# Nanobody mutations against B9 domain-containing protein 1

The target is B9 domain-containing protein 1 from Apocrita: MSSGEFYVCVTGSIEYGLFYEIDNAYCKYRYHFGDDWSIVAGIEEGITQMCKCSNDARRLAVWNFPVDVTFKSMNPYGWPQIVLSIYGLDVFGHDIVKGYGVCRLPLTSGRHEKEISVYVPESSSKLQQFAAWLTGRRPELIEPSILASGSGRELTRMRAQGSITMTFNIVLKDFYKLGYDNGERDKYTMTH

The starting nanobody, numbered sequentially along its chain: QVQLQESGGGLVQAGGSLRLSCAASGSSFRFNIMGWYRQAPGKQRELVAVIGRVIAMYADSVKGRFTISRDNAKNTVYLQMDSLRPEDTAVYYCNAERLSGGLRDYWGQGTQVTVSS

A model of the two together, with the target as the first chain:
Amino acid sequence: MSSGEFYVCVTGSIEYGLFYEIDNAYCKYRYHFGDDWSIVAGIEEGITQMCKCSNDARRLAVWNFPVDVTFKSMNPYGWPQIVLSIYGLDVFGHDIVKGYGVCRLPLTSGRHEKEISVYVPESSSKLQQFAAWLTGRRPELIEPSILASGSGRELTRMRAQGSITMTFNIVLKDFYKLGYDNGERDKYTMTH
Amino acid sequence: QVQLQESGGGLVQAGGSLRLSCAASGSSFRFNIMGWYRQAPGKQRELVAVIGRVIAMYADSVKGRFTISRDNAKNTVYLQMDSLRPEDTAVYYCNAERLSGGLRDYWGQGTQVTVSS
Repeated sequence: MSSGEFYVCVTGSIEYGLFYEIDNAYCKYRYHFGDDWSIVAGIEEGITQMCKCSNDARRLAVWNFPVDVTFKSMNPYGWPQIVLSIYGLDVFGHDIVKGYGVCRLPLTSGRHEKEISVYVPESSSKLQQFAAWLTGRRPELIEPSILASGSGRELTRMRAQGSITMTFNIVLKDFYKLGYDNGERDKYTMTH
Repeated sequence: QVQLQESGGGLVQAGGSLRLSCAASGSSFRFNIMGWYRQAPGKQRELVAVIGRVIAMYADSVKGRFTISRDNAKNTVYLQMDSLRPEDTAVYYCNAERLSGGLRDYWGQGTQVTVSS
């Protein structure tokens, strides 16, 4: 068993956000990934432009912001996640965080379209703890469903803020020759 | 060629209900966002409701009275309008948006909704 590094090549876009209560928004993103992962090309984090939702009732923010990153690893545990932070303005015009979303990068090669739910804790003290947790945690410790429901013990009310839609184009290099199984089946011959 | 066809409009008394439907034809793809807009005489077209894959959103003037839903298998969006008011009188337009190198809009021809007092 030689080995064996495999690569995950990611291109894509933060296309748009659809929000309940956010009129002007920009998105910060960064990747969380396990200790055995590294970035070998591209950009680990970024910030979109501020998008004015042209009609408050519409609440649509269109960014079309490109992302591009390549990971390598010898270990599929800790698969990269993208962590999105949504910022808007308070009544005084200061930037404040309005919500968070987390999405595991797709596990299979090809084009993927993901609608990522955005949530925020209803308590400001819980917001600070949650923000610190997201920025300080490794991806293998983040369950995407935590943002939707919180932990059972936590019982923290998470308020839905909307969603962000991203596109990804994933290329896996040397992944399958290392014997890993990501559950990919006949994707080019699917009959459904 | 994508075409959107609205149906379900008509005349109804205040307090009544209508259900609008909009079927998309001429495409095999699903839309990212579908929605309803309306335009009353002498006014600008305004958003009524939109629905993504997960999230539905409403204009403040219709919250609690209108419900948007979609059937992706039929490429159809619905607007259930309850507790109708004369102010809801307008031509209602179906909108659908698809992500294809950016969002691309498609519009229906509109259906008249008239609410008598």

All structures and changes in binding described here are computed predictions, and none has been measured.

## Across the three CDR loops

What does tyrosine in place of Gly52, in the nanobody's CDR2, do?

The variant ranks worse than the starting design. Gly52 only grazes the target's Leu18 and Glu115, and with tyrosine no reliable binding pose emerges. There may be too little room for a ring.

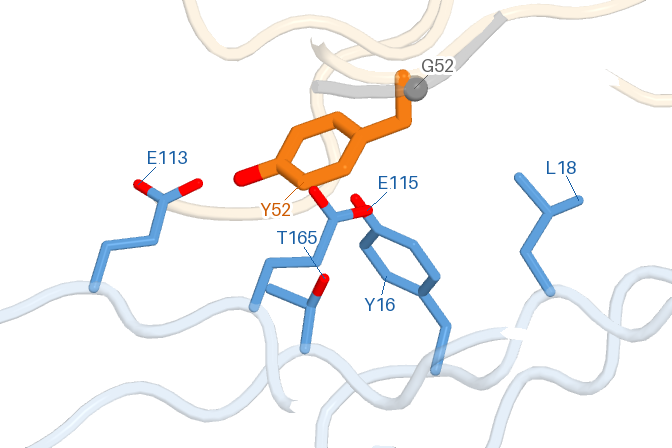
Tyrosine in place of Gly52, laid onto the earlier pose near target Leu18 and Glu115, with the old residue gray, the new one orange and the target blue. Throughout, dashed lines are the polar contacts of just the one model drawn; the description keeps to bonds found in a majority of the models.

How does isoleucine in place of Asn32, in CDR1, fare?

It is predicted to bind more weakly. Asn32 hydrogen-bonds to the target's Glu113, which isoleucine's side chain cannot do, and the variant's position on the target is uncertain.

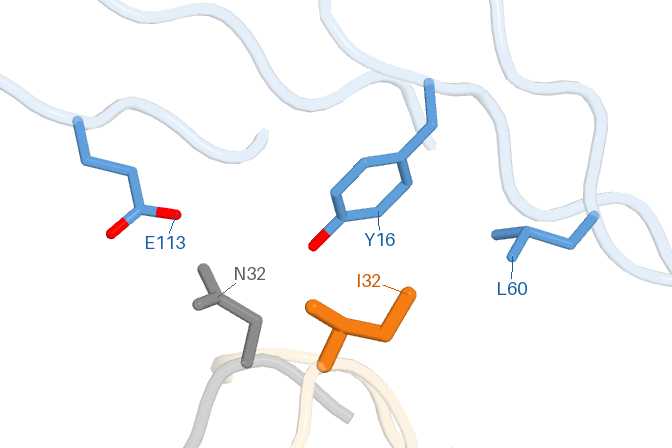
Isoleucine in place of Asn32, with target Tyr16, Leu60 and Glu113.

What about histidine in place of Ile55, in CDR2?

This mutation is expected to hurt. Ile55 rests against the target's Tyr20, Gly162 and Ser163, while the histidine variant has no dependable pose. A small polar ring may be a poor substitute for that hydrophobic packing.

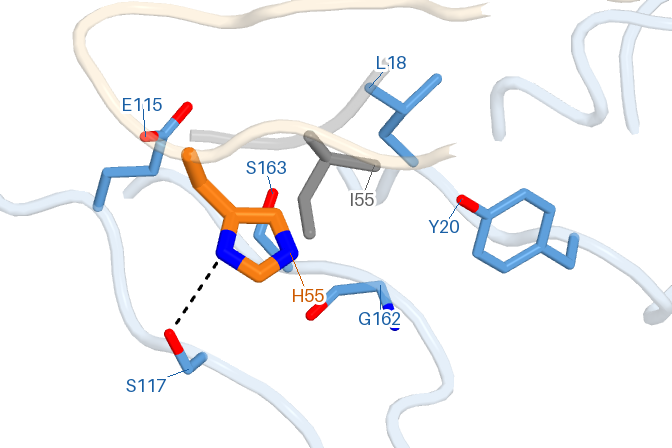
Histidine in place of Ile55, with target Tyr20, Gly162 and Ser163.

What happens with phenylalanine in place of Leu99, in CDR3?

The variant is expected to be a weaker binder. Leu99 lies against the target's Glu15, but the phenylalanine variant cannot be placed with confidence. Both side chains are hydrophobic, so size or shape is the likelier cause.

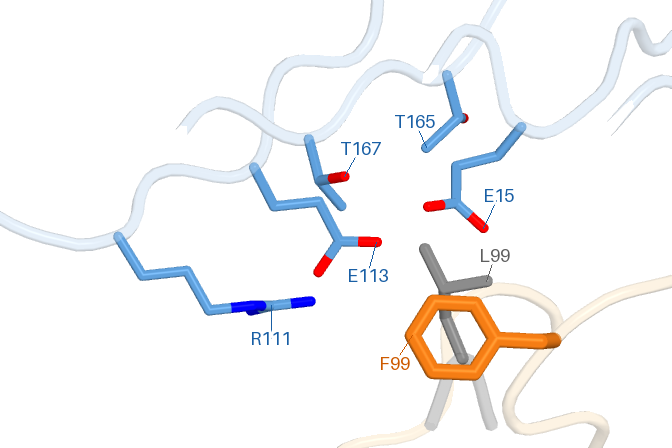
Phenylalanine in place of Leu99, with target Glu15, Arg111 and Glu113.

## CDR2 and CDR3 at the target's strands

How does aspartate in place of Gly52 compare?

It ranks worse. Glycine's light contact with the target's Leu18 and Glu115 gives way to an uncertain pose. As with tyrosine, crowding may be responsible, and a negative charge near Glu115 could add to the cost.

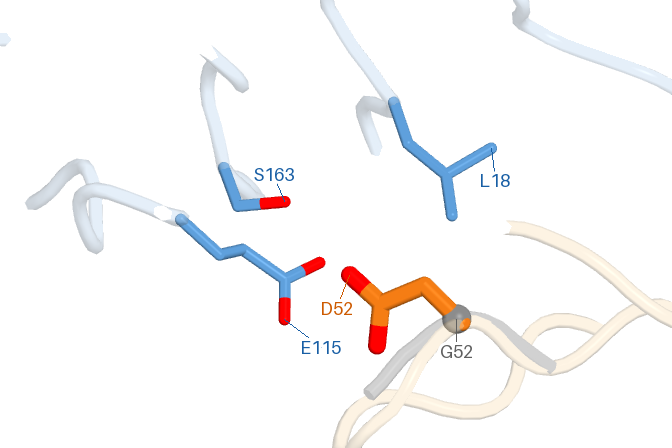
Aspartate in place of Gly52, laid onto the earlier pose near target Leu18, Glu115 and Ser163.

What comes of asparagine in place of Ile55?

The prediction is weaker binding. No trustworthy pose replaces isoleucine's fit against the target's Tyr20, Gly162 and Ser163. Asparagine is similar in size but polar, which suggests that nonpolar surface matters here.

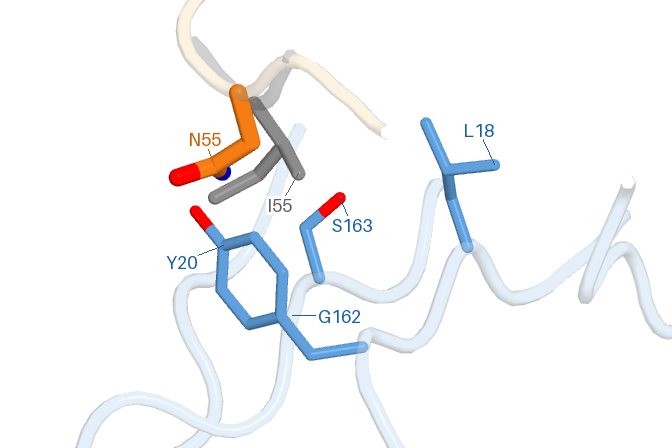
Asparagine in place of Ile55, laid onto the earlier pose near target Tyr20, Gly162 and Ser163.

What is the effect of arginine in place of Leu99?

It is expected to hurt. Arginine could in principle pair with Glu15, the target residue that leucine touches, but no convincing pose appears. A nearby opposite charge does not guarantee a salt bridge.

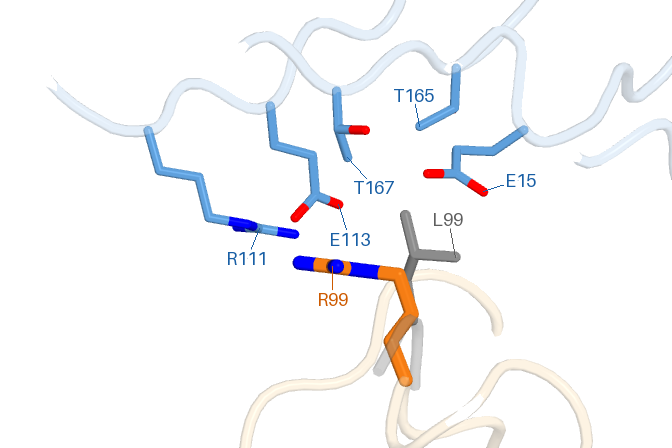
Arginine in place of Leu99, laid onto the earlier pose near target Glu15, Arg111 and Glu113.

And tyrosine in place of Ile55?

This variant ranks about the same and is not kept. Tyrosine retains the contacts with the target's Gly162 and Ser163, trades Tyr20 for Leu18, and hydrogen-bonds to the Leu18 backbone. Elsewhere, the binder's Ile33 loses touch with the target's Leu60, so gains and losses may cancel.

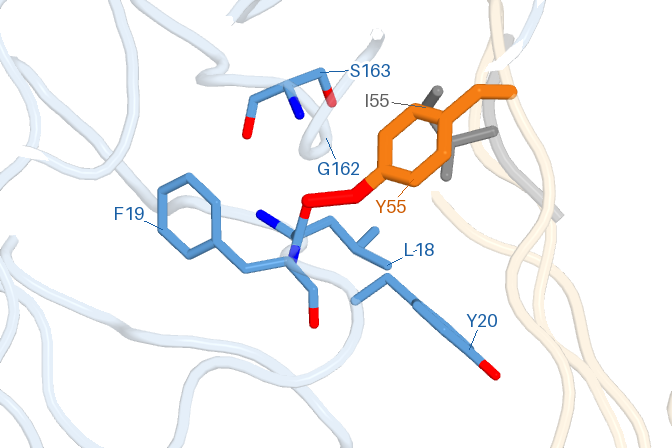
Tyrosine in place of Ile55, with target Leu18, Tyr20, Gly162 and Ser163.

Where does glutamate in place of Ile55 leave the design?

It is predicted to bind more weakly, with no clear pose. A charged group is costly to shield from water, and probably suits the patch around the target's Tyr20, Gly162 and Ser163 less well than isoleucine does.

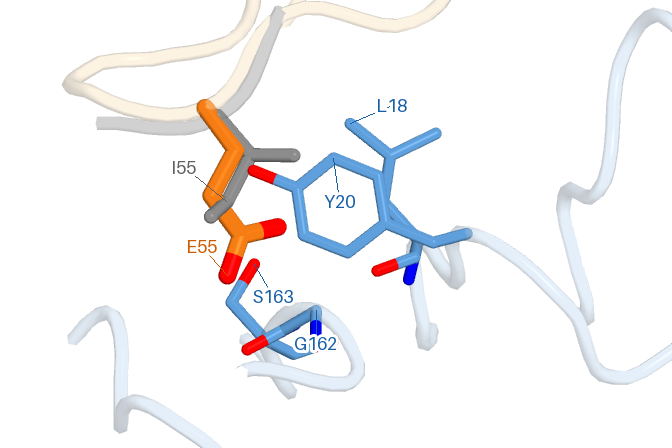
Glutamate in place of Ile55, laid onto the earlier pose near target Tyr20, Gly162 and Ser163.

## CDR1 and the end of CDR2

What does leucine in place of Asn32 do?

The variant ranks worse, and its pose is unresolved. Like isoleucine, leucine lacks the amide that bonds to the target's Glu113. Together the two mutations suggest that the starting design prefers a polar residue here.

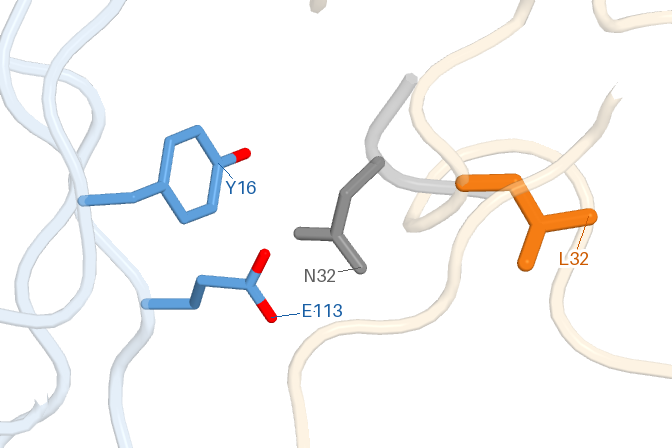
Leucine in place of Asn32, laid onto the earlier pose near target Tyr16 and Glu113.

What about phenylalanine in place of the binder's Ala59, in CDR2?

It is expected to be a weaker binder. Ala59 has no consistent contact with the target and the variant has no reliable pose, so the contacts do not explain the result. The starting sequence remains the best design so far.

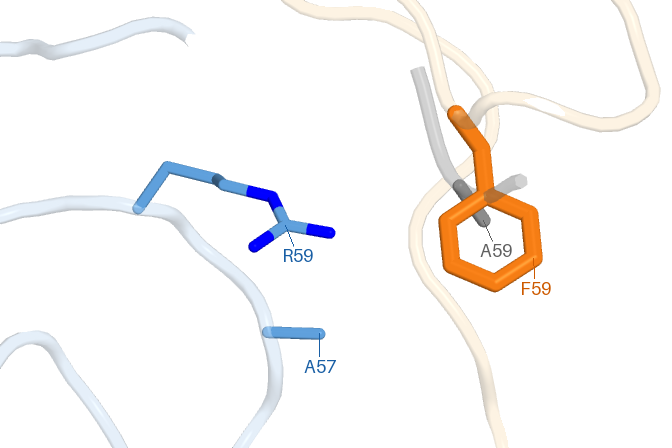
Phenylalanine in place of binder Ala59, with target Ala57 and Arg59.

## CDR3 and CDR2 around target Leu60 and Glu115

How does isoleucine in place of Leu99 fare?

It is predicted to bind more tightly and becomes the best design so far. Where leucine touches the target's Glu15, isoleucine settles against Tyr16, Leu60 and Val62. Isoleucine branches closer to the backbone, and that shape may fit this hydrophobic patch in a way that leucine, phenylalanine and arginine do not.

Other contacts shift too. The binder's Arg30 gains a salt bridge to the target's Glu113, while Asn32 gives up its hydrogen bond there and leans on Tyr16, so that bond is evidently dispensable in this arrangement. The binder's Ile33 gains contact with the target's Leu18, and Ile55 loses contact with Tyr20 and Gly162.

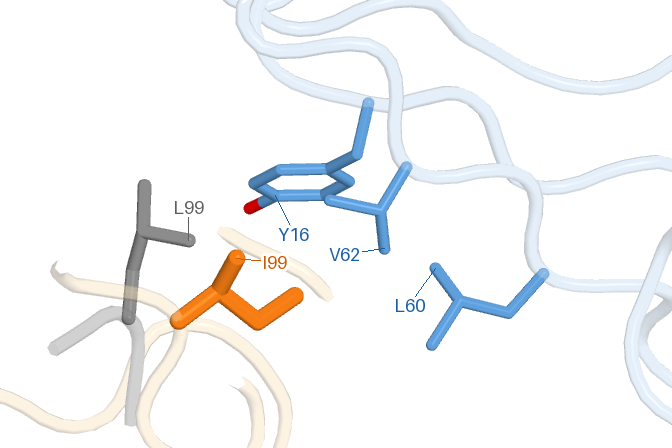
Isoleucine in place of Leu99, with the old binder laid onto the new pose near target Tyr16, Leu60 and Val62.

With Ile99 kept, what does threonine in place of Val54, in CDR2, do?

It is expected to help, and is carried forward. Valine makes a backbone hydrogen bond to the target's Glu115. Threonine preserves it and adds another hydrogen bond to the same residue. The two side chains have nearly the same shape, so the new hydroxyl is the likely source of the gain.

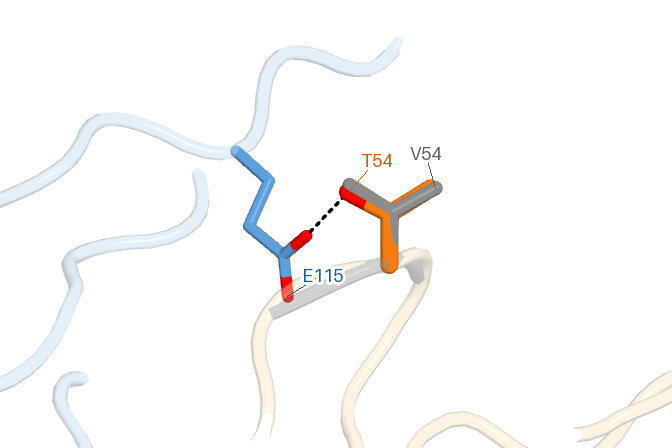
Threonine in place of Val54, with target Glu115.

What happens with alanine in place of Gly52?

The variant ranks worse than the best design so far. Glycine now only brushes the target's Glu115, and alanine also skims Tyr16, Leu18 and Ser163 without packing firmly. With tyrosine and aspartate ranking worse too, the position seems to need glycine's small size or backbone freedom.

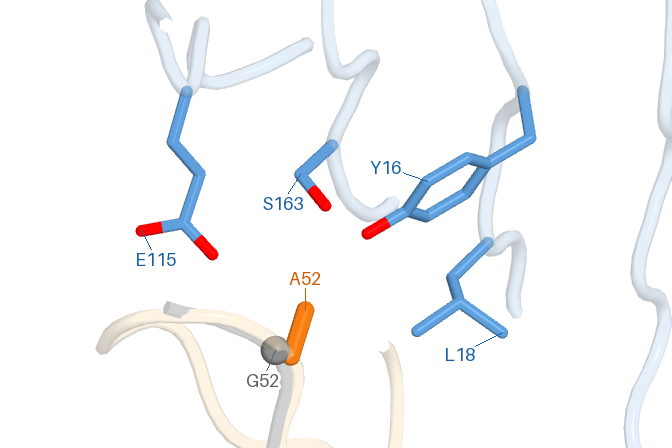
Alanine in place of Gly52, with target Tyr16, Leu18, Glu115 and Ser163.

What comes of valine in place of Leu103, in CDR3?

This variant is expected to be a stronger binder, and the mutation joins Ile99 and Thr54. At this stage leucine sits against the target's Leu60, and valine does the same. The shorter side chain may fit more comfortably, but the contacts do not reveal why it is favored.

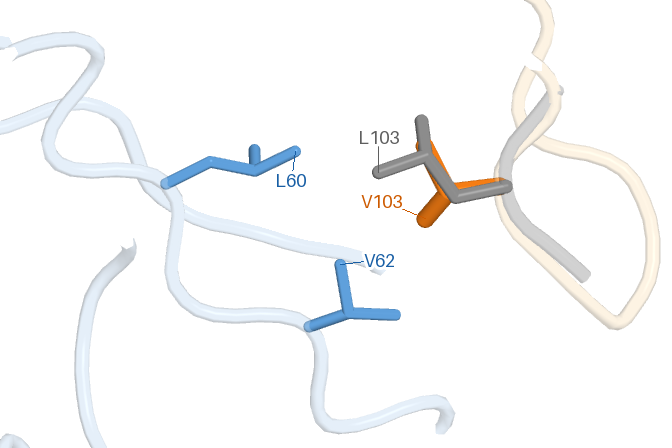
Valine in place of Leu103, with target Leu60 and Val62.

And valine in place of Ile55?

It is predicted to bind more weakly, so isoleucine stays. In the best design so far, Ile55 makes a backbone hydrogen bond to the target's Glu115 and nestles against Glu115, Ser117 and Ser163. Valine, one carbon smaller, keeps all of this except the Ser117 contact, which suggests that reach matters as well as hydrophobicity.

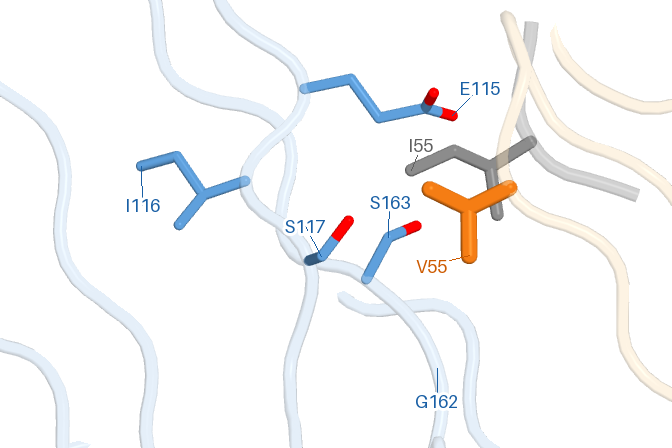
Valine in place of Ile55, with target Glu115, Ser117 and Ser163.

## The whole interface

The best design overall carries Thr54, Ile99 and Val103: QVQLQESGGGLVQAGGSLRLSCAASGSSFRFNIMGWYRQAPGKQRELVAVIGRTIAMYADSVKGRFTISRDNAKNTVYLQMDSLRPEDTAVYYCNAERISGGVRDYWGQGTQVTVSS

It ranks far better than the starting design, although its predicted interface is only moderately certain.

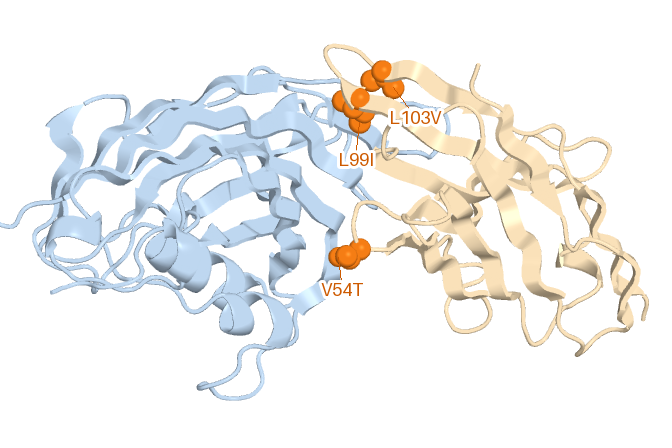
The final complex, with the target pale blue, the binder pale orange and the side chains that differ from the start as orange spheres.

The predictions favor compact, branched hydrophobic side chains on the target's Tyr16, Leu18 and Leu60, supplied by the binder's Ile33, Ile99 and Val103. Next to that patch, the binder's Met57 covers the target's Leu18, Phe19 and Tyr20.

At the target's Glu115, they favor backbone hydrogen bonds from binder residues 53 to 55, a hydroxyl at 54, and a side chain with isoleucine's reach and nonpolar surface at 55. Opposite charges complete the modelled interface, though these pairs are not tested by mutation: the binder's Arg30 and Arg53 meet the target's Glu113, and its Glu97 and Asp105 meet Arg58.

On the binder, the predictions argue against replacing Gly52, against small polar, charged or shorter side chains at 55, and against phenylalanine or arginine at 99. In the starting design they also disfavor leucine or isoleucine at 32 and phenylalanine at 59. What they favor are small adjustments of shape or hydrogen bonding at positions that already touch the target.